Target, a metal-binding protein from Halobacteriales (perhaps one domain of it): MQKTELLHLHSLFAELKRHLEREDAIDGPLEPYESMAVRPAHAHRSKDRHREATIELASTIADELAKNSKYADDGQVSTAAADG
Starting binder, an antibody Fv: VH: QVQLVQSGAEVKKPGASVKVSCKASGYTFTDYIIHWVRQAPGQGLEWMGWIKTRKGGTNYAQKFQGRVTMTRDTSISTAYMELSRLRSDDTAVYYCARSLYGYDSDDDDPKGYWGQGTLVTVSS VL: DIQMTQSPSSLSASVGDRVTITCRASQSIYYMLNWYQQKPGKAPKLLIYAADNLASGVPSRFSGSGSGTDFTLTISSLQPEDFATYYCQQNRRPPYTFGQGTKVEIK

Structure prediction before any mutation:
């Protein structure tokens, strides 16, 4: 995958994250993604860093959505730790 | 200017609980994660867990699972860490720290912000 | 859990010396490694984030390098205010473990 295509994917997932946060569908900030220190606007960062951040962002969004769909109607008592 | 100010030192008996507070100022409290880290006398740093301040979601180190509860009050920008069933080896300085990055941050130059620490002494 | 092993545990050095501290992760953490400096009675101070990025206000004699499992903090010319304990921390996966620390003392 070319770096420009990867930057578009990174941007797409970042916009999805923003949308889901506005809709209150996930709880940000999303770790480890935020701590990876790479954002779509950082075009000077390496392709490898963008790829790693994009993968973690997509994975973390998926995990957060699975929590909501899996436990939304169970009357779940707040767990003491995030399931990881 | 970002500040994290913690509650004062505490002395506890074994079996008791302690609740340490961490009041944040100078930034939007609900945009960042608060981490809790402790340090026993003469020892290294030990990560205890974090709390997402907007909805209160937590992640605890397995060692403290079942004994630690992290909460926050967004109306006063304050995070709390409560540790129960205290033992003598829980004697430590407890720190809160803000995450390097917050909600929707494009910041390339994060800064580390830590509270001043709270000494908790557990002795019989 | 990802274990972080620092080397050495302590060292003695003179002002002006080049100091190198290493940190090894038990599994890949990409570049998600922070370095902290701590002086007695004080909270840790961030020096380096994301393996090689100098935090704001930190002198340029500090540098970080490495990726994957092996990381290095270098102080190119040790100054009197650099005598402290240094910790690495991974922040790829909870628990965000620290190395055991490296104490840098005056020779």
């Amino acid at each position: 995958m070319q770096k420009t295509e990867l930057l578009h994917l990174h941007s797409l997932f970042a916009e999805l994250k923003r949308h889901l946060e506005r809709e209150d569908a996930i709880d940000g900030p999303l770790e480890p993604y935020e701590s990876m220190a790479v954002r779509p606007a950082h075009a000077h960062r390496s392709k490898d860093r963008h790829r790693e951040a994009t993968i973690e962002l997509a994975s973390t969004i998926a995990d957060e959505l699975a929590k909501n769909s899996k436990y939304a109607d169970d009357g779940q008592v707040s767990t003491a730790a995030a399931d990881g | 200017q970002v500040q994290l100010v913690q509650s004062g030192a505490e002395v506890k008996k074994p079996g008791a609980s302690v609740k340490v507070s961490c009041k944040a100022s100078g930034y939007t409290f609900t945009d960042y994660i608060i981490h809790w880290v402790r340090q026993a006398p003469g020892q290294g740093l030990e990560w205890m867990g974090w709390i997402k301040t907007r909805k209160g979601g937590t992640n605890y180190a397995q060692k403290f699972q079942g004994r630690v509860t992290m909460t926050r009050d967004t109306s006063i920008s304050t995070a709390y860490m409560e540790l129960s069933r205290l033992r003598s080896d829980d004697t430590a300085v407890y720190y809160c720290a803000r995450s390097l990055y917050g909600y929707d941050s494009d910041d390339d130059d994060p800064k580390g912000y830590w509270g001043q620490g709270t000494l908790v002494t557990v002795s019989s | 859990d990802i274990q972080m092993t620092q080397s050495p545990s302590s060292l003695s050095a003179s002002v002006g010396d080049r100091v190198t501290i290493t940190c090894r992760a038990s599994q890949s953490i990409y570049y998600m490694l922070n370095w902290y400096q701590q002086k007695p009675g004080k909270a840790p101070k961030l020096l380096i984030y994301a393996a090689d990025n100098l935090a704001s206000g930190v002198p340029s004699r500090f540098s970080g390098s490495g990726s994957g499992t092996d990381f290095t903090l270098t102080i190119s010319s040790l100054q009197p205010e650099d005598f402290a304990t240094y910790y690495c921390q991974q922040n790829r996966r909870p628990p965000y473990t620290f190395g055991q620390g490296t104490k840098v003392e005056i020779k």

The structures and the outcomes of every round below are computational predictions; no binding has been measured. HC and LC mark the binder's heavy and light chains, bare residue names belong to the target, and numbering runs sequentially along each chain.

The modelled site combines helical residues, among them R18, E21, E34, M36, R49, E52 and E56, with loops around D24 to P29 and A37 to R39. Acids and arginines crowd together, beside a greasier patch near P32, M36 and A37. In the starting design, HC K52 and HC K55 reach the D24 to P29 loop, HC I33 lies against P29 and E31, and HC Y101, Y103 and D104 meet E34, E21 and R18. On the light chain, Y30, Y31 and M32 gather around M36, D52 pairs with R49, and R92 and R93 pair with E56. Each round tests edits on the best design so far, the reference, and only edits that improve it are carried forward.

The first round makes HC Y101V and HC S105R, both in CDR-H3. The calculation sees no real change, and the reference stays as it is. Y101 touches E34, S35 and A37; the smaller valine keeps only E34. S105 has a backbone hydrogen bond to R39, which R105 loses, perhaps because two arginines repel. HC D108 also loses its hydrogen bond to H42. The contacts don't show why these losses cost so little.

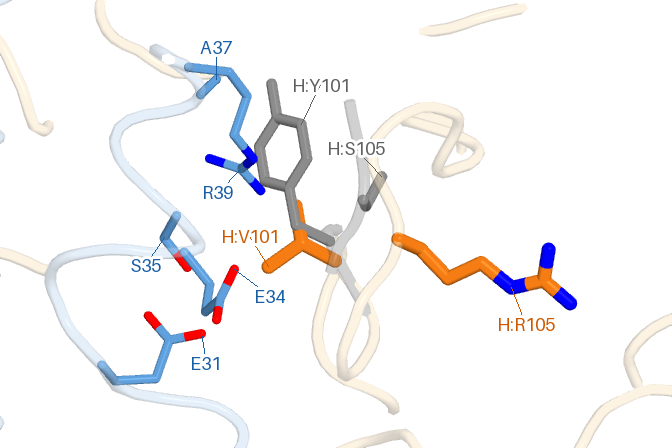
HC Y101V and HC S105R, with the old side chains in gray, the new ones in orange and target residues E31, E34, S35, A37 and R39 in blue. Here and below, any dashes link polar atoms that lie close in one sampled model; the text goes by what most predictions agree on, which may be fewer bonds.

The next round pairs HC K55N in CDR-H2 with HC D108I in CDR-H3. The outcome is level, so neither edit is kept. K55 forms a salt bridge with D24 and hydrogen-bonds to its backbone; N55 hydrogen-bonds to D27 instead. D108 gives up its hydrogen bond to H42, while I108 lies against A37, R39 and H42. That broader greasy contact may offset the lost charge pairing.

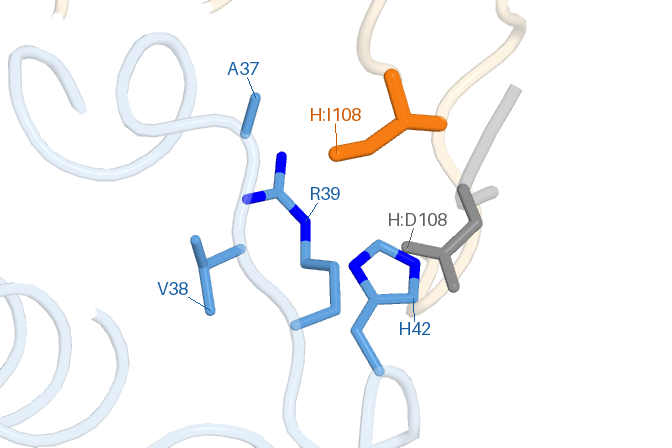
HC D108I near A37, V38, R39 and H42, with the old binder laid onto the new pose.

HC I33N in CDR-H1 now joins HC D106S in CDR-H3. The pair is disfavored by the calculation, and the reference stands. N33 still rests on P29 and E31, and even adds a hydrogen bond to E31. D106, which only skims R39 and H42, becomes a serine with no lasting contact. Polar asparagine may suit the spot beside P29 less than isoleucine does, but the round doesn't separate the two edits.

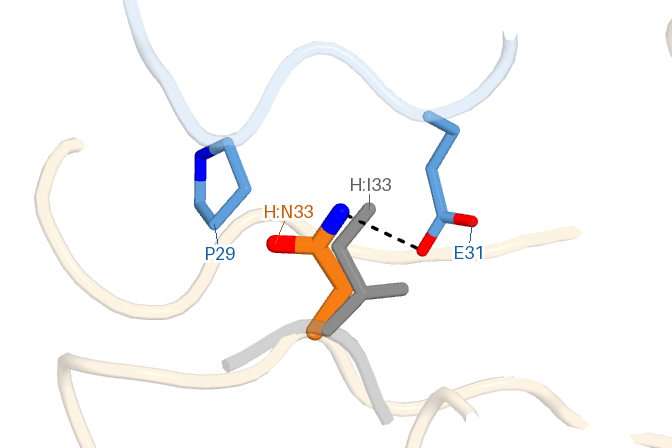
HC I33N beside P29 and E31.

HC G57D in CDR-H2 is tried with LC R92Q in CDR-L3. The modelled interface neither gains nor loses, and the reference is unchanged. D57 forms a salt bridge with the target's K67, where glycine has only a slight touch on D27. Neutral Q92 can't keep R92's salt bridge with E56. One charge pair gained may roughly balance one lost.

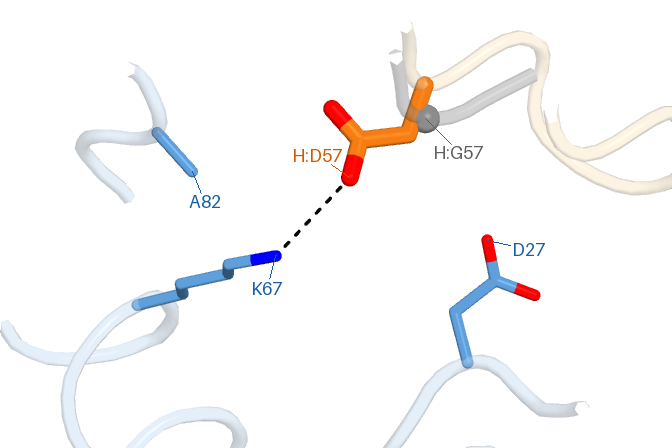
HC G57D near D27, K67 and A82.

HC N59A in CDR-H2 and HC Y101S in CDR-H3 come together. They leave the prediction where it was, and the reference holds. Position 59 has no steady contact before or after. S101 gives up S35 and A37 but stays on E34, where its side chain hydrogen-bonds to the backbone. This new polar contact may make up for some of the lost ring.

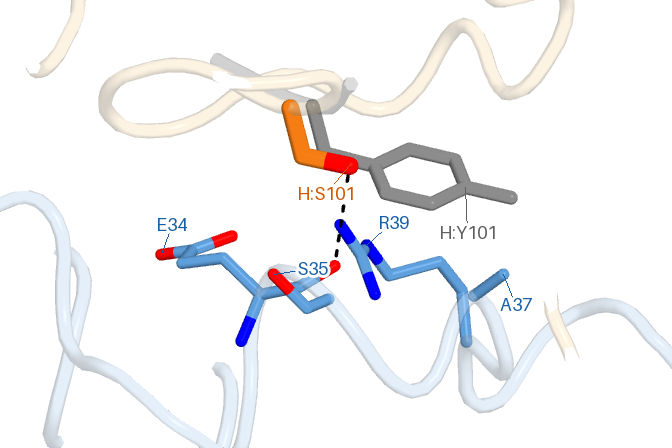
HC Y101S near E34, S35, A37 and R39.

Two CDR-H3 edits follow, HC Y103I and HC D106M. The modelled interface improves, and both are carried forward into the reference. Y103 rests on E21 alone, whereas I103 also reaches G28 and P29. M106 makes no steady contact. Greasy isoleucine probably suits P29, though the pair isn't split here. Not every change helps: HC K55 loses its salt bridge with D24, and HC D104 now sits near E21, an acid beside an acid.

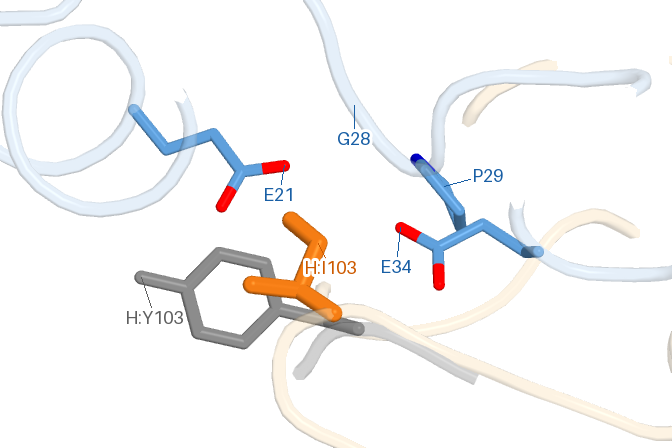
HC Y103I with E21, G28, P29 and E34.

HC D31Y in CDR-H1 is combined with HC M106D, which restores the starting residue at 106. The calculation finds nothing to choose between this and the reference, which keeps D31 and M106. Y31 grazes P29 just as D31 does, and D106 has only a light touch on R39. Methionine at 106 may therefore matter little to the previous gain, although D31Y could be masking a loss.

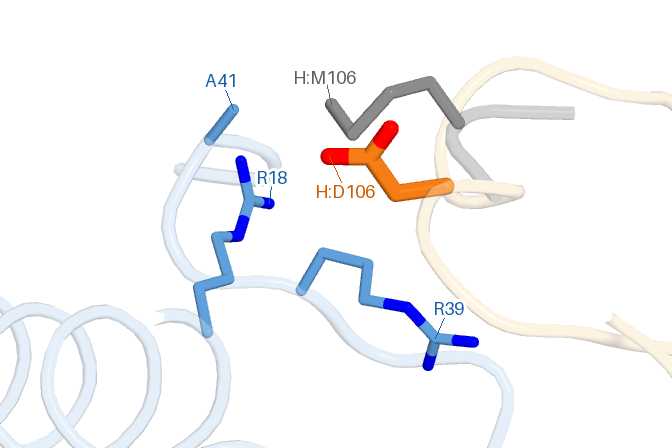
HC M106D near R18, R39 and A41.

HC Y101R and HC D108Y, both in CDR-H3, make up the next round. The modelled interface deteriorates, and the reference is kept. R101 stays on E34 but leaves A37 and comes close to R39, a likely source of repulsion. Y108 loses D108's hydrogen bond to H42 and finds no steady partner. HC D104 also loses its salt bridge with R18.

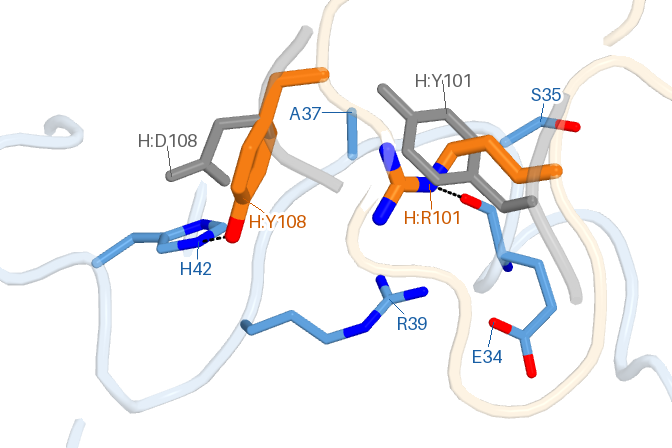
HC Y101R and HC D108Y with E34, S35, A37, R39 and H42.

HC S105N is now paired with HC D108F, again in CDR-H3. The calculation strongly disfavors the pair, so the reference remains. N105, like S105, has little hold on R39. F108 replaces the hydrogen bond to H42 with contact across A37, R39 and H42, but the whole binder shifts and HC I103 comes away from E21. The bulk of phenylalanine may drive that shift, though S105N can't be ruled out.

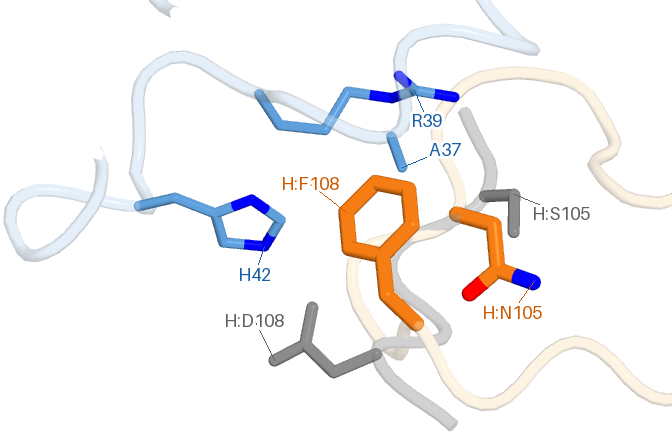
HC S105N and HC D108F near A37, R39 and H42.

HC D104E in CDR-H3 meets LC M32F in CDR-L1. The result is disfavored, and neither edit is adopted. The longer E104 trades the salt bridge with R18 for one with R22. F32 still covers P32, S35 and M36, yet its neighbor LC Y30 loses M36, and LC Y31 loses its hydrogen bond to M36's backbone. The larger ring may crowd those neighbors.

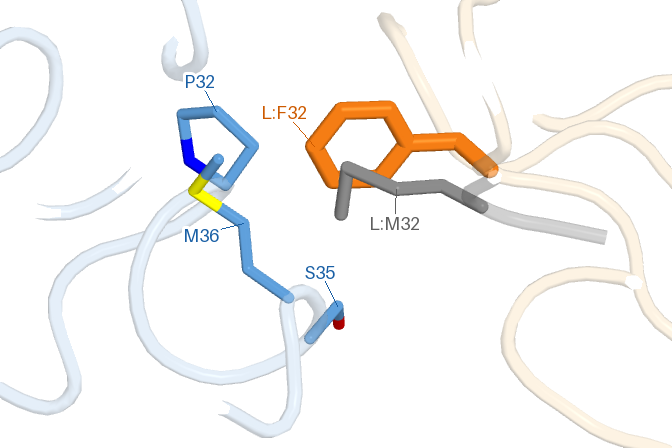
LC M32F over P32, S35 and M36.

HC D31K in CDR-H1 and HC K55R in CDR-H2 are tested together. The calculation favors the pair, and both edits enter the reference. K31 skims P29 much as D31 does. R55 keeps K55's hydrogen bond to the D24 backbone and adds a salt bridge with D24, which HC R54 now pairs with too. Extra positive charge plausibly suits this acidic loop, though K31's share is unknown.

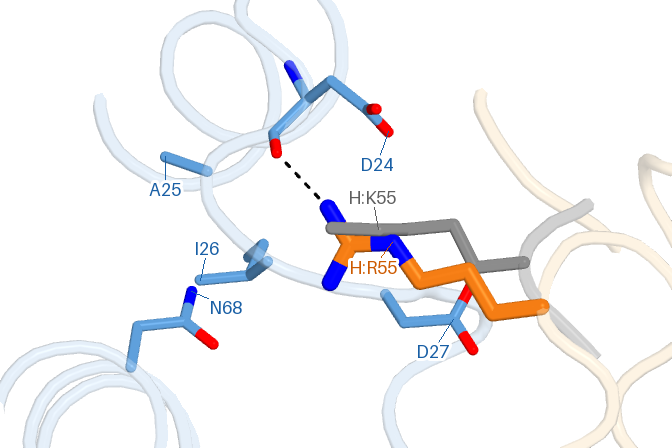
HC K55R near D24, A25, I26, D27 and N68.

In CDR-H2, HC K52Y is made alongside HC R54T. The modelled interface deteriorates sharply, and the reference stays. K52 hydrogen-bonds to the backbones of D27 and P29, while R54 forms salt bridges with D24 and D27. With both replaced, the model can't settle on a reliable placement, so the new contacts can't be read. Removing two positive charges that face acids is a likely reason.

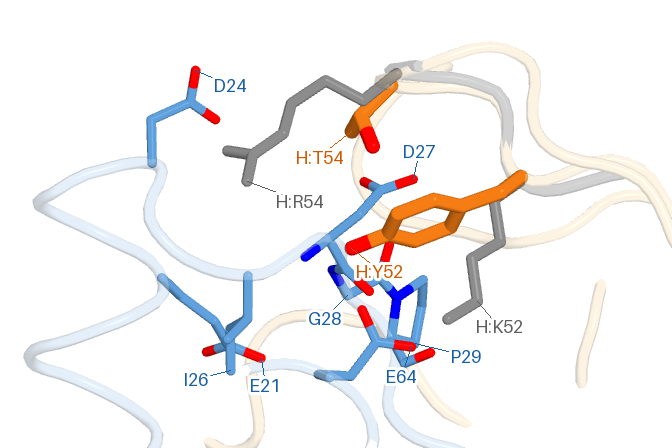
HC K52Y and HC R54T laid onto the earlier design's pose, with E21, D24, I26, D27, G28, P29 and E64.

HC R55F is set beside HC Y101G. The pair is disfavored, and the reference is retained. F55 still lies against D24 and D27, but the salt bridge and hydrogen bond to D24 are gone. G101 has no side chain to cover E34 and A37, leaving only faint contact. Either loss could explain the result.

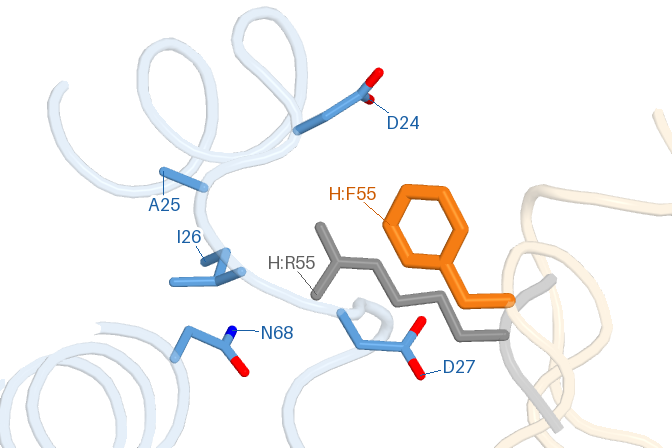
HC R55F near D24, A25, I26, D27 and N68.

HC I103Y, a return to the starting residue, comes with LC M32Y. The prediction falls by a wide margin, and the reference keeps I103 and M32. On paper, both tyrosines hold the contacts of the residues they replace: E21, G28 and P29 for one, P32, S35 and M36 for the other. What changes is nearby, where LC Y30 and LC Y31 lose contacts with M36. A polar hydroxyl may be unwelcome at these greasy spots.

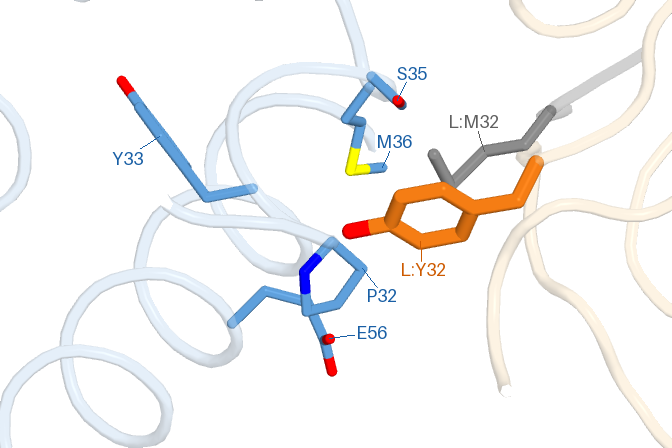
LC M32Y near P32, Y33, S35, M36 and E56.

LC Y31F and LC M32Y are neighbors in CDR-L1. Together they are disfavored by the calculation, and neither is kept. F31 stays on M36 and R49 but can't make Y31's hydrogen bond to M36's backbone. Y32 covers the same residues as M32, while LC Y30 again loses M36. A ring at 32 may be displacing Y30.

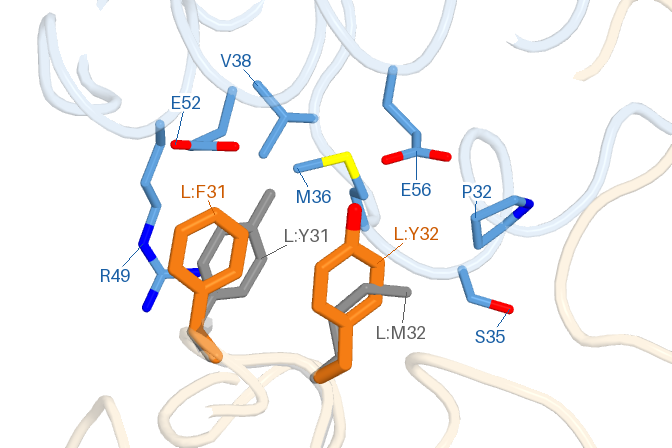
LC Y31F and LC M32Y with P32, S35, M36, V38, R49, E52 and E56.

HC Y32F in CDR-H1 accompanies HC R55I in CDR-H2. The balance is even, so the reference keeps Y32 and R55. F32 grazes P29 as Y32 does. I55 loses the salt bridge with D24 but remains against D24 and D27, and its backbone hydrogen-bonds to D27. Those contacts may compensate for the missing charge.

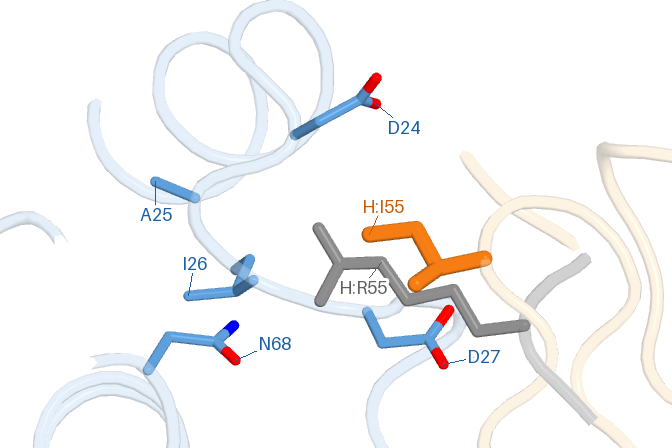
HC R55I near D24, A25, I26, D27 and N68.

HC R54K in CDR-H2 is matched with LC Y31F in CDR-L1. The modelled interface improves, and both edits join the reference. K54 keeps the salt bridge with D24 but drops D27 and the I26 backbone. F31 gives up the hydrogen bond to M36's backbone and spreads over M36, V38, R49 and E52. A fully greasy ring probably suits M36 and V38, though K54's part isn't isolated.

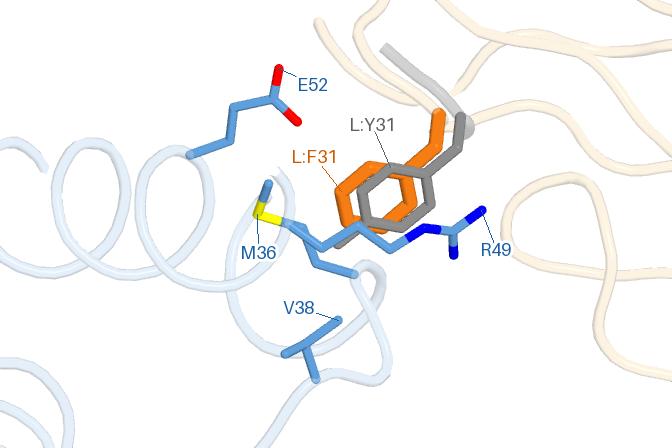
LC Y31F with M36, V38, R49 and E52.

This last reference is the best design overall, predicted to be far better than the start. It carries HC D31K, R54K, K55R, Y103I and D106M, and LC Y31F.

Final design: VH: QVQLVQSGAEVKKPGASVKVSCKASGYTFTKYIIHWVRQAPGQGLEWMGWIKTKRGGTNYAQKFQGRVTMTRDTSISTAYMELSRLRSDDTAVYYCARSLYGIDSMDDDPKGYWGQGTLVTVSS VL: DIQMTQSPSSLSASVGDRVTITCRASQSIYFMLNWYQQKPGKAPKLLIYAADNLASGVPSRFSGSGSGTDFTLTISSLQPEDFATYYCQQNRRPPYTFGQGTKVEIK

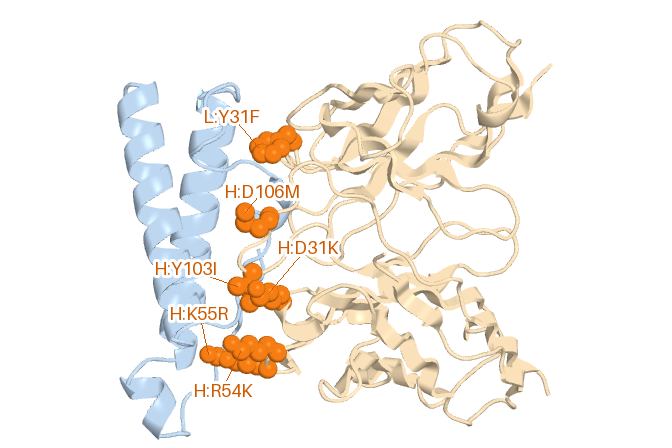
The whole final complex, with the target in pale blue, the binder in pale orange and the side chains that differ from the start as orange spheres.

For this target, the predictions favor positive side chains from CDR-H2 against the acidic D24 to P29 loop. HC K52 and position 54 look most important, since replacing both together is badly disfavored, while lysine at 54 belongs to a favored pair. Arginine at 55 also arrives in a favored pair, but asparagine (in place of the original lysine) and isoleucine each hold level in theirs, so charge there seems helpful rather than essential.

Beside P29, a greasy side chain is the better bet: isoleucine at HC 33 and 103, where the polar alternatives fall in losing pairs. Around M36, the predictions favor phenylalanine at LC 31 and methionine at LC 32. The case for M32 is the most consistent, as every pair that puts an aromatic ring there loses, including one with Y31F, which later appears in a favored pair.

HC 101 tolerates valine or serine, but arginine near R39 and bare glycine are best avoided, with the caution that each came with another edit. At HC 108, isoleucine holds level while the pairs with tyrosine and phenylalanine lose, so large rings look risky there. HC 31 and 106 touch the target too little to support a firm rule.